# An antibody against a phage DNA-binding protein

At the heart of this site sat a glutamate, just past a short loop, within reach of both antibody chains. It belonged to our target, the double-stranded DNA-binding protein of Bacillus phage Nf.

The target sequence: MRKMMQREVTYTTAQLARMKMVDGEVTAEVLEPVTLIGNLSVEQAQREINKRSEFKENPAQVVGVEANTQLYELPLDVFLEHATVKERPATKEEVAEVQA

The starting antibody Fv: VH: EVQLLESGGGLVQPGGSLRLSCAASGFTSILLQMSWVRQAPGKGLEWVSSIVILNNTTYYADSVKGRFTISRDNSKNTLYLQMNSLRAEDTAVYYCARRNLIITKNRKRTIVWGQGTTVTVSS VL: QAVLTQPASLSASPGASASLTCTLRSGISVDKSAIYWYQQKPGSPPQYLLRYYSDSSKQQGSGVPSRFSGSKDASANAGILLISGLQSEDEADYYCMIYDGYGQVFGGGTKLTVL

Structure prediction before any mutation:
């Protein structure tokens, strides 16, 4: 009996606009959407957009977000064979769960 | 057709407060700017305040800074103007106005005005 | 130092033309400004007439007759509203406006009398 690993991956489509002058007036230019990892609020998406190099010289505003969750399922032995371990500081939520 | 309807005008004493409302027919885009424009009796038009819906950034004429606050309630599609420390010179018809910050492919712009609500500041 | 200056009044005969000017303050170029025009009759809110930036970027308001047109006089640093074939219903106050970023600036208005 083969054990299966399941993982939900949530991604957020951030819809972007930029303000510019067109014919003497402030005008909104709608840009191509950007896909971000996670279930992000507008504010969180804006912070992620601000980090990208293509937007540092020409900033864009997040005007909306749409989150989608996709379930991935693969055999546990296949996942463990290809997985890479990375370390990061625990979040406040993760620390709270252990201490509860 | 987009319509704007102002309300909340009335008679108030100097130093008093009043809150104006502007009901809008839906905010179908957040790439909008809403404004208050006033006209004192027998006088011209004067811009008062604007709000950019995208980020709630607000702008005020010098004559009202610190006394007036523009805001909105997305759940009710309503624009507000909170007017404090009212003075006789604030007596006017107050108009609500809306512009889209996006132009159409024919380079057209959309501008809508309400019918106005009257504020009288008198002892 | 008014940002937009309009003459207080103007008179013209029925059937003639009226040229209403909106002069921008020194330091603001009419060439870089979209000039909006509004008509206001007594007891009514202002009505949008037209916007003019250039011949390739202009807009007539819905239902506004073609005898209303916009232009600019760059040497005078002024926007111009031309009303041809004047009719009695054209008697009104006329305001120009420009956006200054997210703020609006209005002229003082011109009272047009059709005699």
């Amino acid at each position: 009996m083969r054990k299966m690993m399941q993982r939900e991956v949530t991604y957020t489509t951030a819809q972007l606009a930029r303000m510019k002058m067109v014919d003497g007036e402030v005008t909104a230019e709608v840009l191509e959407p950007v896909t971000l990892i996670g279930n992000l609020s507008v504010e969180q998406a804006q912070r992620e957009i601000n980090k990208r190099s293509e937007f540092k010289e020409n900033p864009a505003q997040v005007v909306g977000v749409e989150a989608n969750t996709q379930l991935y399922e693969l055999p546990l032995d296949v996942f463990l064979e290809h997985a890479t371990v990375k370390e990061r500081p625990a979040t406040k939520e993760e620390v709270a769960e252990v201490q509860a | 057709e987009v319509q704007l309807l102002e309300s909340g005008g009335g008679l108030v004493q100097p130093g008093g407060s009043l809150r104006l409302s502007c009901a809008a027919s839906g905010f179908t885009s957040i790439l909008l700017q809403m404004s208050w424009v006033r006209q004192a009796p027998g006088k011209g038009l004067e811009w008062v305040s604007s709000i950019v819906i995208l980020n709630n950034t607000t702008y005020y004429a010098d004559s009202v800074k610190g006394r007036f606050t523009i805001s909105r309630d997305n759940s009710k599609n309503t624009l507000y103007l909170q007017m404090n420390s009212l003075r006789a010179e604030d007596t006017a018809v107050y108009y609500c106005a809306r512009r889209n910050l996006i132009i159409t492919k024919n380079r057209k712009r959309t501008i809508v005005w309400g019918q106005g609500t009257t504020v009288t500041v008198s002892s | 130092q008014a940002v937009l200056t309009q003459p207080a009044s103007l008179s013209a005969s029925p059937g003639a033309s009226a040229s209403l000017t909106c002069t921008l303050r020194s330091g603001i170029s009419v060439d870089k400004s979209a000039i909006y025009w509004y008509q206001q009759k007594p007891g009514s809110p202002p009505q949008y007439l037209l916007r003019y930036y250039s011949d390739s970027s202009k807009q007539q308001g819905s239902g506004v007759p073609s005898r209303f047109s916009g232009s600019k006089d760059a040497s005078a640093n002024a926007g111009i509203l031309l009303i041809s074939g004047l009719q009695s219903e054209d008697e009104a106050d006329y305001y120009c406006m420009i956006y200054d970023g997210y703020g609006q600036v209005f002229g003082g208005g011109t009272k047009l009398t059709v005699l």

Every structure and outcome here came from computer prediction, with nothing measured in the lab. H: and L: mark the binder's heavy and light chains, target residues have no prefix, and numbering is sequential along each chain.

That glutamate, E25, formed an acidic patch with D23. At the start, H:R99 and H:R109 paired with E25, and H:R107 with D23. Nearby strands offered a hydrophobic face that included A17, M19, V26, A28, V30 and V63.

## The acidic patch and its adjoining strand

The first mutant brought three changes to the binder: H:R99V, H:I103N and L:G101Y. The predicted outcome for binding was a decline. Valine gave up the salt bridge to E25, asparagine lost the packing against T27, and the new tyrosine only grazed M21. The whole antibody also shifted, so no single mutation could be blamed.

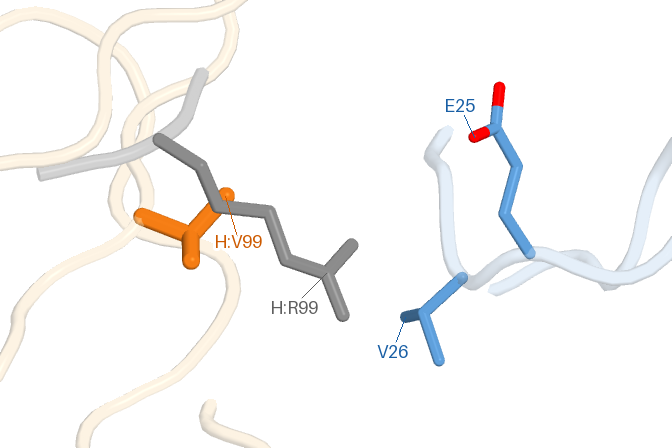
H:R99V is shown beside E25 and V26, with the old side chain gray, the new one orange and target residues blue. Only one of the repeated predictions is pictured each time, with dashes for its possible hydrogen bonds; the text goes by what most predictions agree on, which may be fewer bonds.

Next came H:L101Q, H:R109V and L:Y53K. The computed verdict: an impaired binder. H:L101 had made a backbone hydrogen bond to A28, H:R109 had engaged V22, E25 and T27, and L:Y53 had covered D23 and G24. The mutant could not be placed reliably, leaving its contacts unknown, and the start remained the working design.

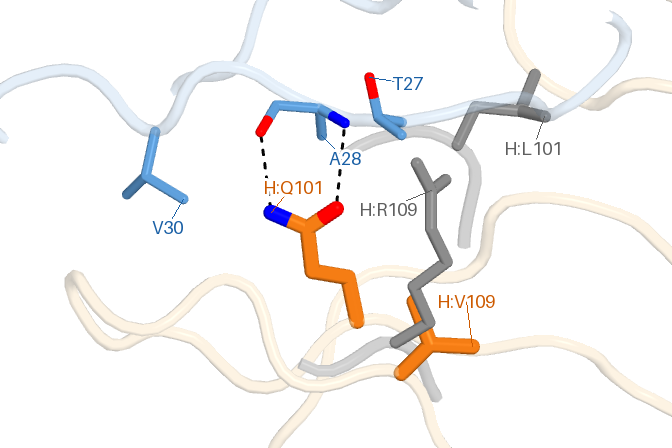
H:L101Q and H:R109V appear near T27, A28 and V30, with the old binder laid onto the new pose.

When H:L31Y was made alone, predicted binding went up. In CDR-H1, leucine had rested on A17 and A28; tyrosine kept both and reached V30. The broader ring probably covered these small hydrophobic side chains more fully. H:L31Y entered the working design.

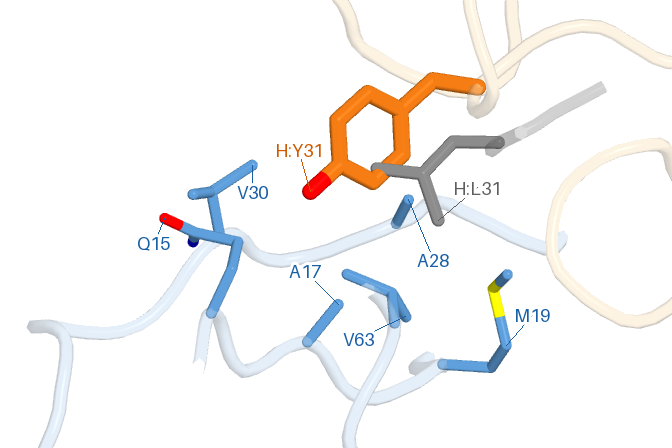
H:L31Y is drawn among Q15, A17, M19, A28, V30 and V63.

For the mutant carrying L:A34K, L:G101M and L:Y102M, modelled binding was weaker than that of the working design. Lysine gained a salt bridge to E25, while the methionines met V26 much as their predecessors had. Elsewhere, however, H:R107 lost D23 and H:Y31 lost A28, so the new charge pair may have come at the expense of existing contacts.

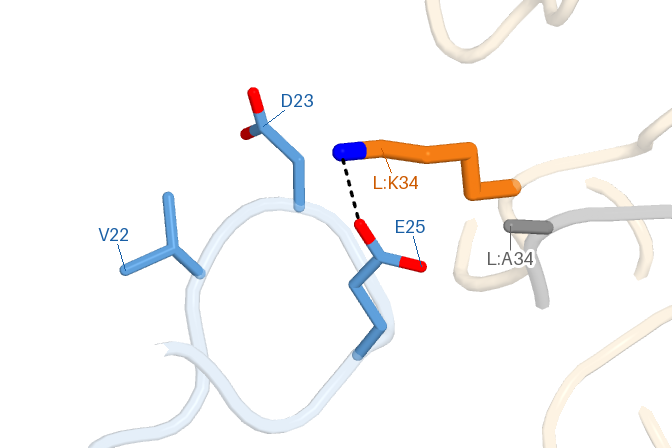
L:A34K is shown with V22, D23 and E25.

## The hydrophobic face

In the H:Y31W mutant, the predicted interaction was about preserved. Tryptophan kept tyrosine's partners and added V63, but H:I102 came away from V30. A larger ring apparently offered no net benefit, and tyrosine stayed.

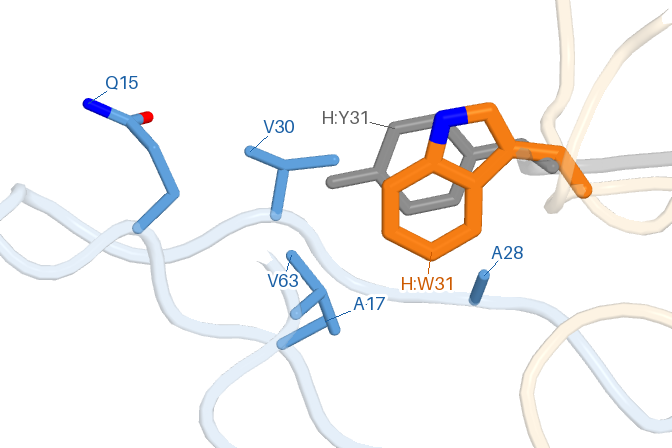
H:Y31W appears against Q15, A17, A28, V30 and V63.

Then H:L54F, H:N55T and L:A34T were made together, and the predicted outcome was an improvement. In CDR-H2, leucine had packed only against V63, whereas phenylalanine spread across A17, R18, M19, A28, Q61 and V63. H:T55 settled on M19, where asparagine had merely brushed Q61. L:T34 kept alanine's contact with E25 and added hydrogen bonding to the backbone of D23. Either the wider coverage or the polar anchoring could have helped, and all three mutations were carried forward.

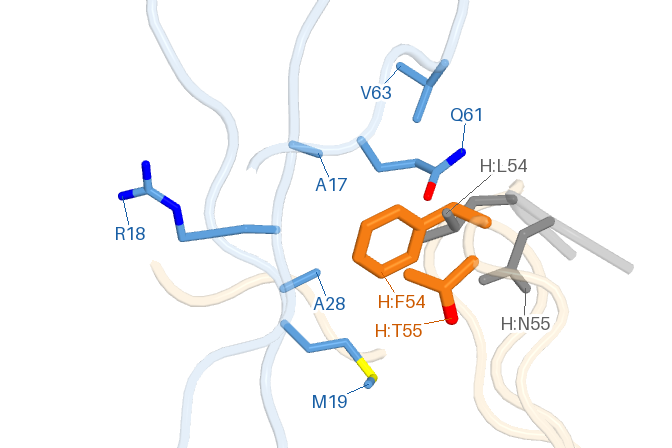
H:L54F and H:N55T are shown with A17, R18, M19, A28, Q61 and V63.

For H:F54N, H:R107W and H:R109H, the computed verdict was a severely impaired binder. Asparagine hydrogen-bonded to Q61 but surrendered the ring's broad packing. Tryptophan traded a salt bridge with D23 for contact with V22 and T27, and histidine lost the bridge to E25. Damaging both regions at once may explain the size of the drop.

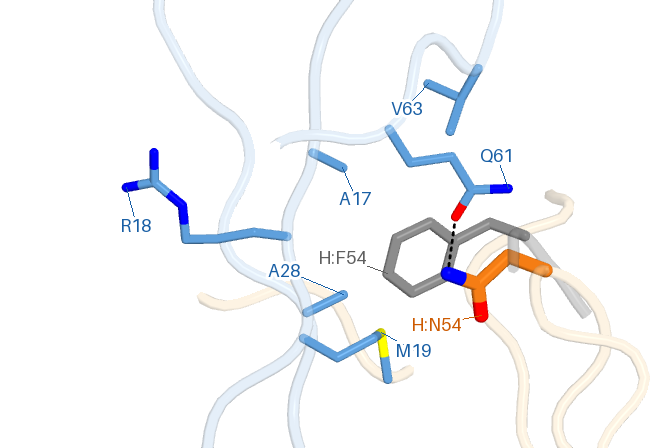
H:F54N is drawn over A17, R18, M19, A28, Q61 and V63.

## Charges around D23 and E25

With H:Q33L, H:R109K and L:R51N, predicted binding stayed roughly put. Lysine maintained the salt bridge to E25, suggesting that either positive side chain could serve. The other two positions had scarcely met the target and gained nothing. H:R99 lost its own bridge to E25 without an evident net cost. The mutations were not kept.

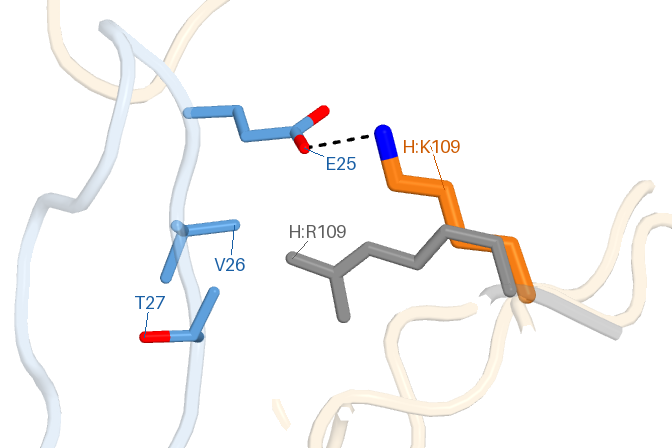
H:R109K appears beside E25, V26 and T27.

The next mutant assessed carried H:V52I, L:S57K and L:Q104E, and its modelled binding was stronger than that of the working design. Lysine replaced serine's hydrogen bond to D23 with packing and a salt bridge, a natural match for a carboxylate. Isoleucine stayed on M19, and L:E104, like the glutamine before it, made no lasting contact. Meanwhile H:R107 took over from H:R99 at E25. The lysine was a plausible contributor, though never tested alone, and all three joined the working design.

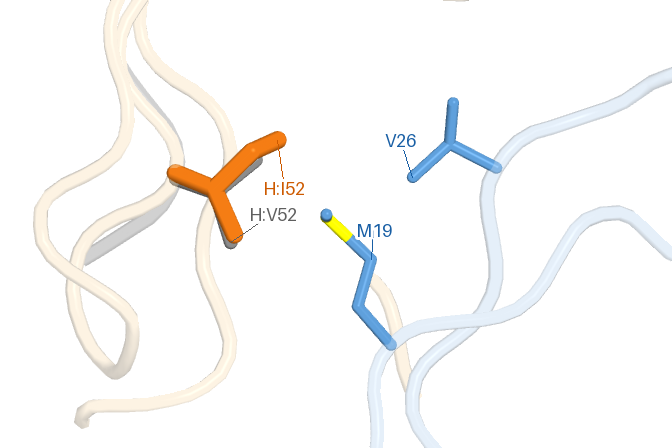
H:V52I is shown next to M19 and V26.

In the mutant with L:T34R, L:Y53K and L:Y99H, the predicted interaction was weakened. Arginine bridged to D23 and E25, and lysine to D23. But threonine's hydrogen bonds to the D23 backbone disappeared, and histidine lost tyrosine's packing on E25 and V26. Close fit around this loop seemed to matter more than additional positive charge.

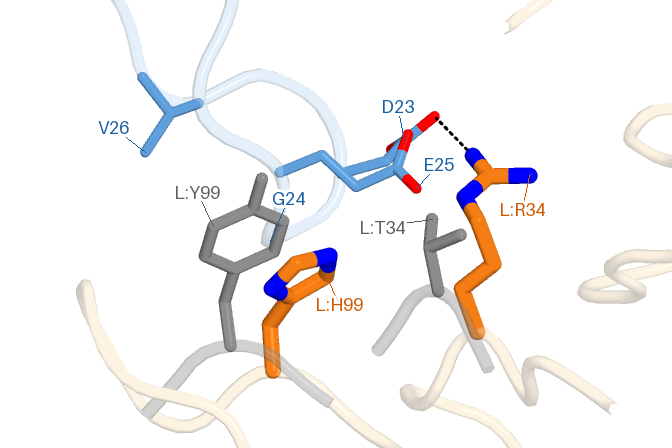
L:T34R and L:Y99H are drawn around D23, G24, E25 and V26.

The changes H:I52T, H:T55N and H:R107S led to a predicted decline. Threonine still touched M19, though with less hydrophobic surface to offer, and asparagine leaned on Q61. Serine lost the salt bridge to E25. H:R99 resumed that pairing, so the missing bridge alone was an incomplete explanation.

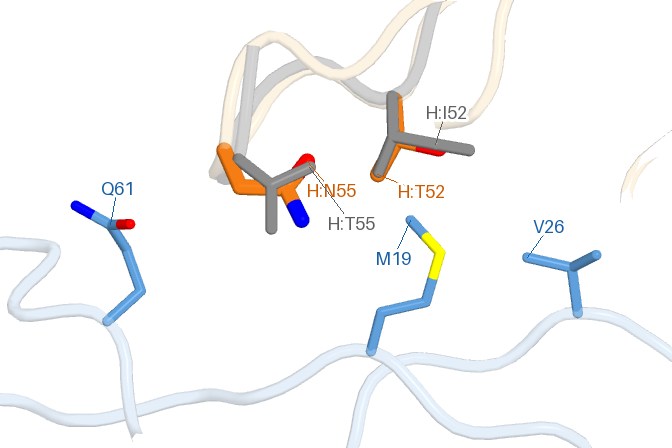
H:I52T and H:T55N appear with M19, V26 and Q61.

## Packing along the loop and strands

For H:I103P, the computed verdict was a roughly equivalent binder. Proline rested on T27, which isoleucine by now only skimmed, while neighbouring H:I102 lost V30. Gains and losses appeared to cancel, and isoleucine was retained.

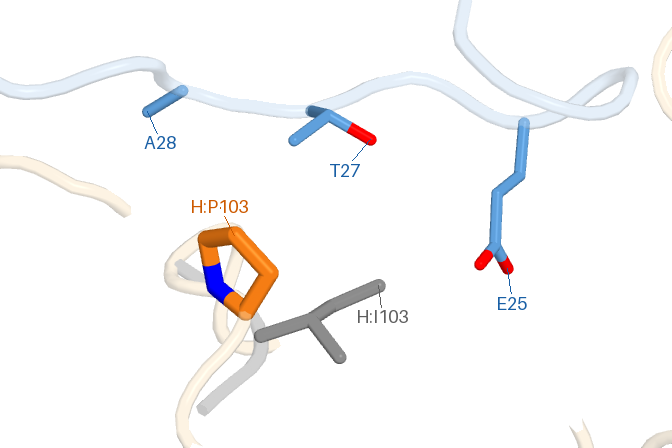
H:I103P is shown alongside E25, T27 and A28.

When H:Q33W, L:Y53S and L:K57R were introduced, predicted binding went down. Tryptophan hardly reached V26, just like glutamine. Serine hydrogen-bonded to D23 and arginine kept the salt bridge, but neither packed against that residue as tyrosine and lysine had. This again suggested that D23 was best met with packing as well as polar partners.

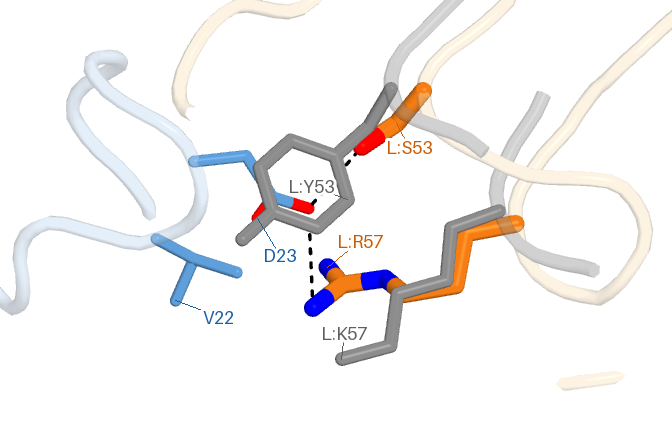
L:K57R and L:Y53S are drawn near V22 and D23.

For L:Y102I, modelled binding was about on par with that of the working design. Tyrosine had lain against M19, M21 and V26, while isoleucine held only M19. The ring's extra reach therefore seemed dispensable, although the working design kept it.

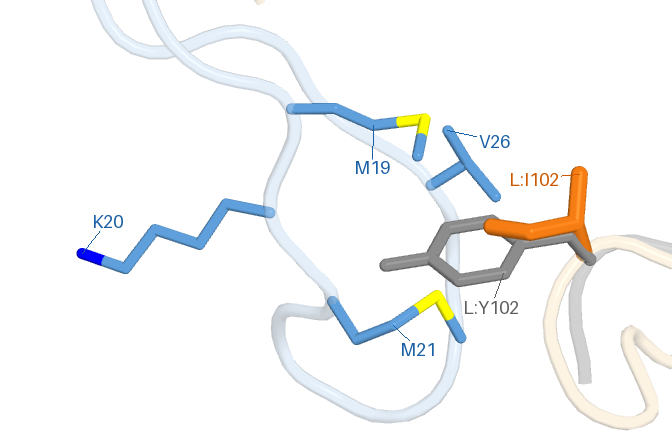
L:Y102I appears with M19, K20, M21 and V26.

In the mutant combining H:F54N, H:I102F and L:Y99R, the predicted interaction was greatly weakened. The original residues had covered, respectively, the patch around A17 and M19, V30, and the E25–V26 pair. No dependable arrangement emerged to show what replaced those contacts. Both large declines shared H:F54N, which pointed to that ring without isolating it.

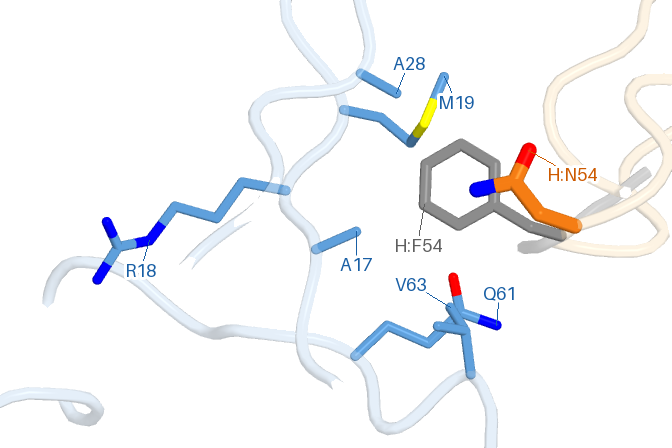
H:F54N is shown facing A17, R18, M19, A28, Q61 and V63.

Another mutant brought H:Y31L, H:T55N and L:Y99W, and the predicted outcome was a decline. Leucine held A28 and gained V63 but lost A17 and V30, consistent with the earlier preference for tyrosine. Asparagine stayed as peripheral as threonine, while tryptophan kept V26 and exchanged E25 for M21.

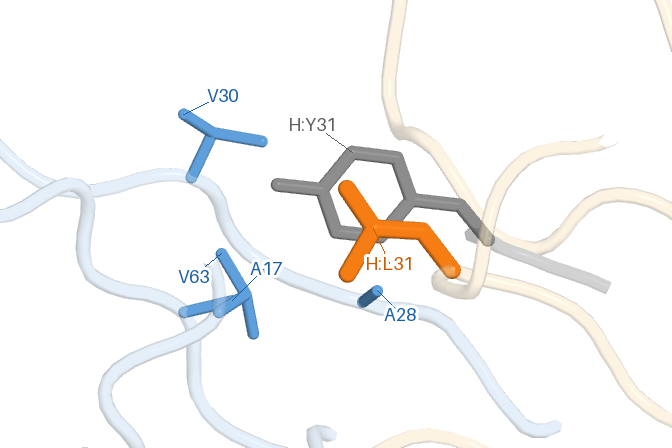
H:Y31L is drawn with A17, A28, V30 and V63.

## The whole interface

The best design carried H:L31Y, H:V52I, H:L54F, H:N55T, L:A34T, L:S57K and L:Q104E. It was predicted to bind far better than the start, with a confidently modelled interface.

Its sequence: VH: EVQLLESGGGLVQPGGSLRLSCAASGFTSIYLQMSWVRQAPGKGLEWVSSIIIFTNTTYYADSVKGRFTISRDNSKNTLYLQMNSLRAEDTAVYYCARRNLIITKNRKRTIVWGQGTTVTVSS VL: QAVLTQPASLSASPGASASLTCTLRSGISVDKSTIYWYQQKPGSPPQYLLRYYSDSKKQQGSGVPSRFSGSKDASANAGILLISGLQSEDEADYYCMIYDGYGEVFGGGTKLTVL

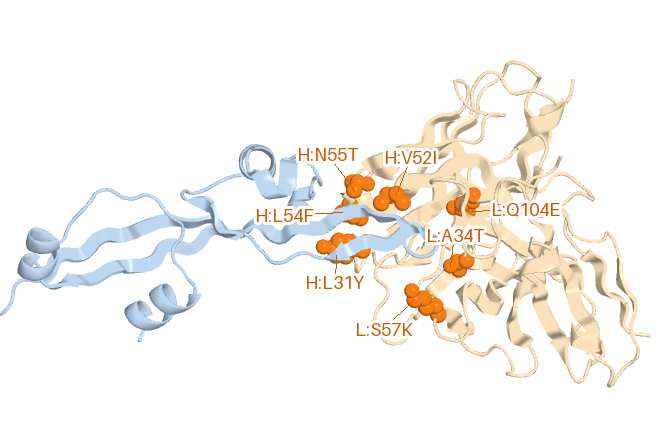
The final complex is shown with the target pale blue, the binder pale orange and side chains that differ from the start as orange spheres.

So what did this target want? On the hydrophobic face, the predictions favored aromatic rings: tyrosine or tryptophan at H:31, the preference best isolated by single mutations, and phenylalanine at H:54. H:I52 packed on M19, and H:L101 tied the CDR-H3 backbone to A28.

At the acidic patch, they favored positive charge combined with close packing. L:K57 paired with D23, while H:R107 and H:R109 met E25, with lysine tolerated at H:109. Small, polar L:T34 held the loop backbone, and L:Y36, L:Y53 and L:Y99 surrounded the acids. H:103 and L:102 each accepted a nonpolar substitute.

The predictions argued against asparagine at H:54, long basic side chains at L:34, removing the charge at H:107 or H:109, and replacing L:Y53 or L:Y99, although each warning came from combined mutations. Overall, they favored covering the strands with rings and pairing the acids without disturbing the fit around the loop.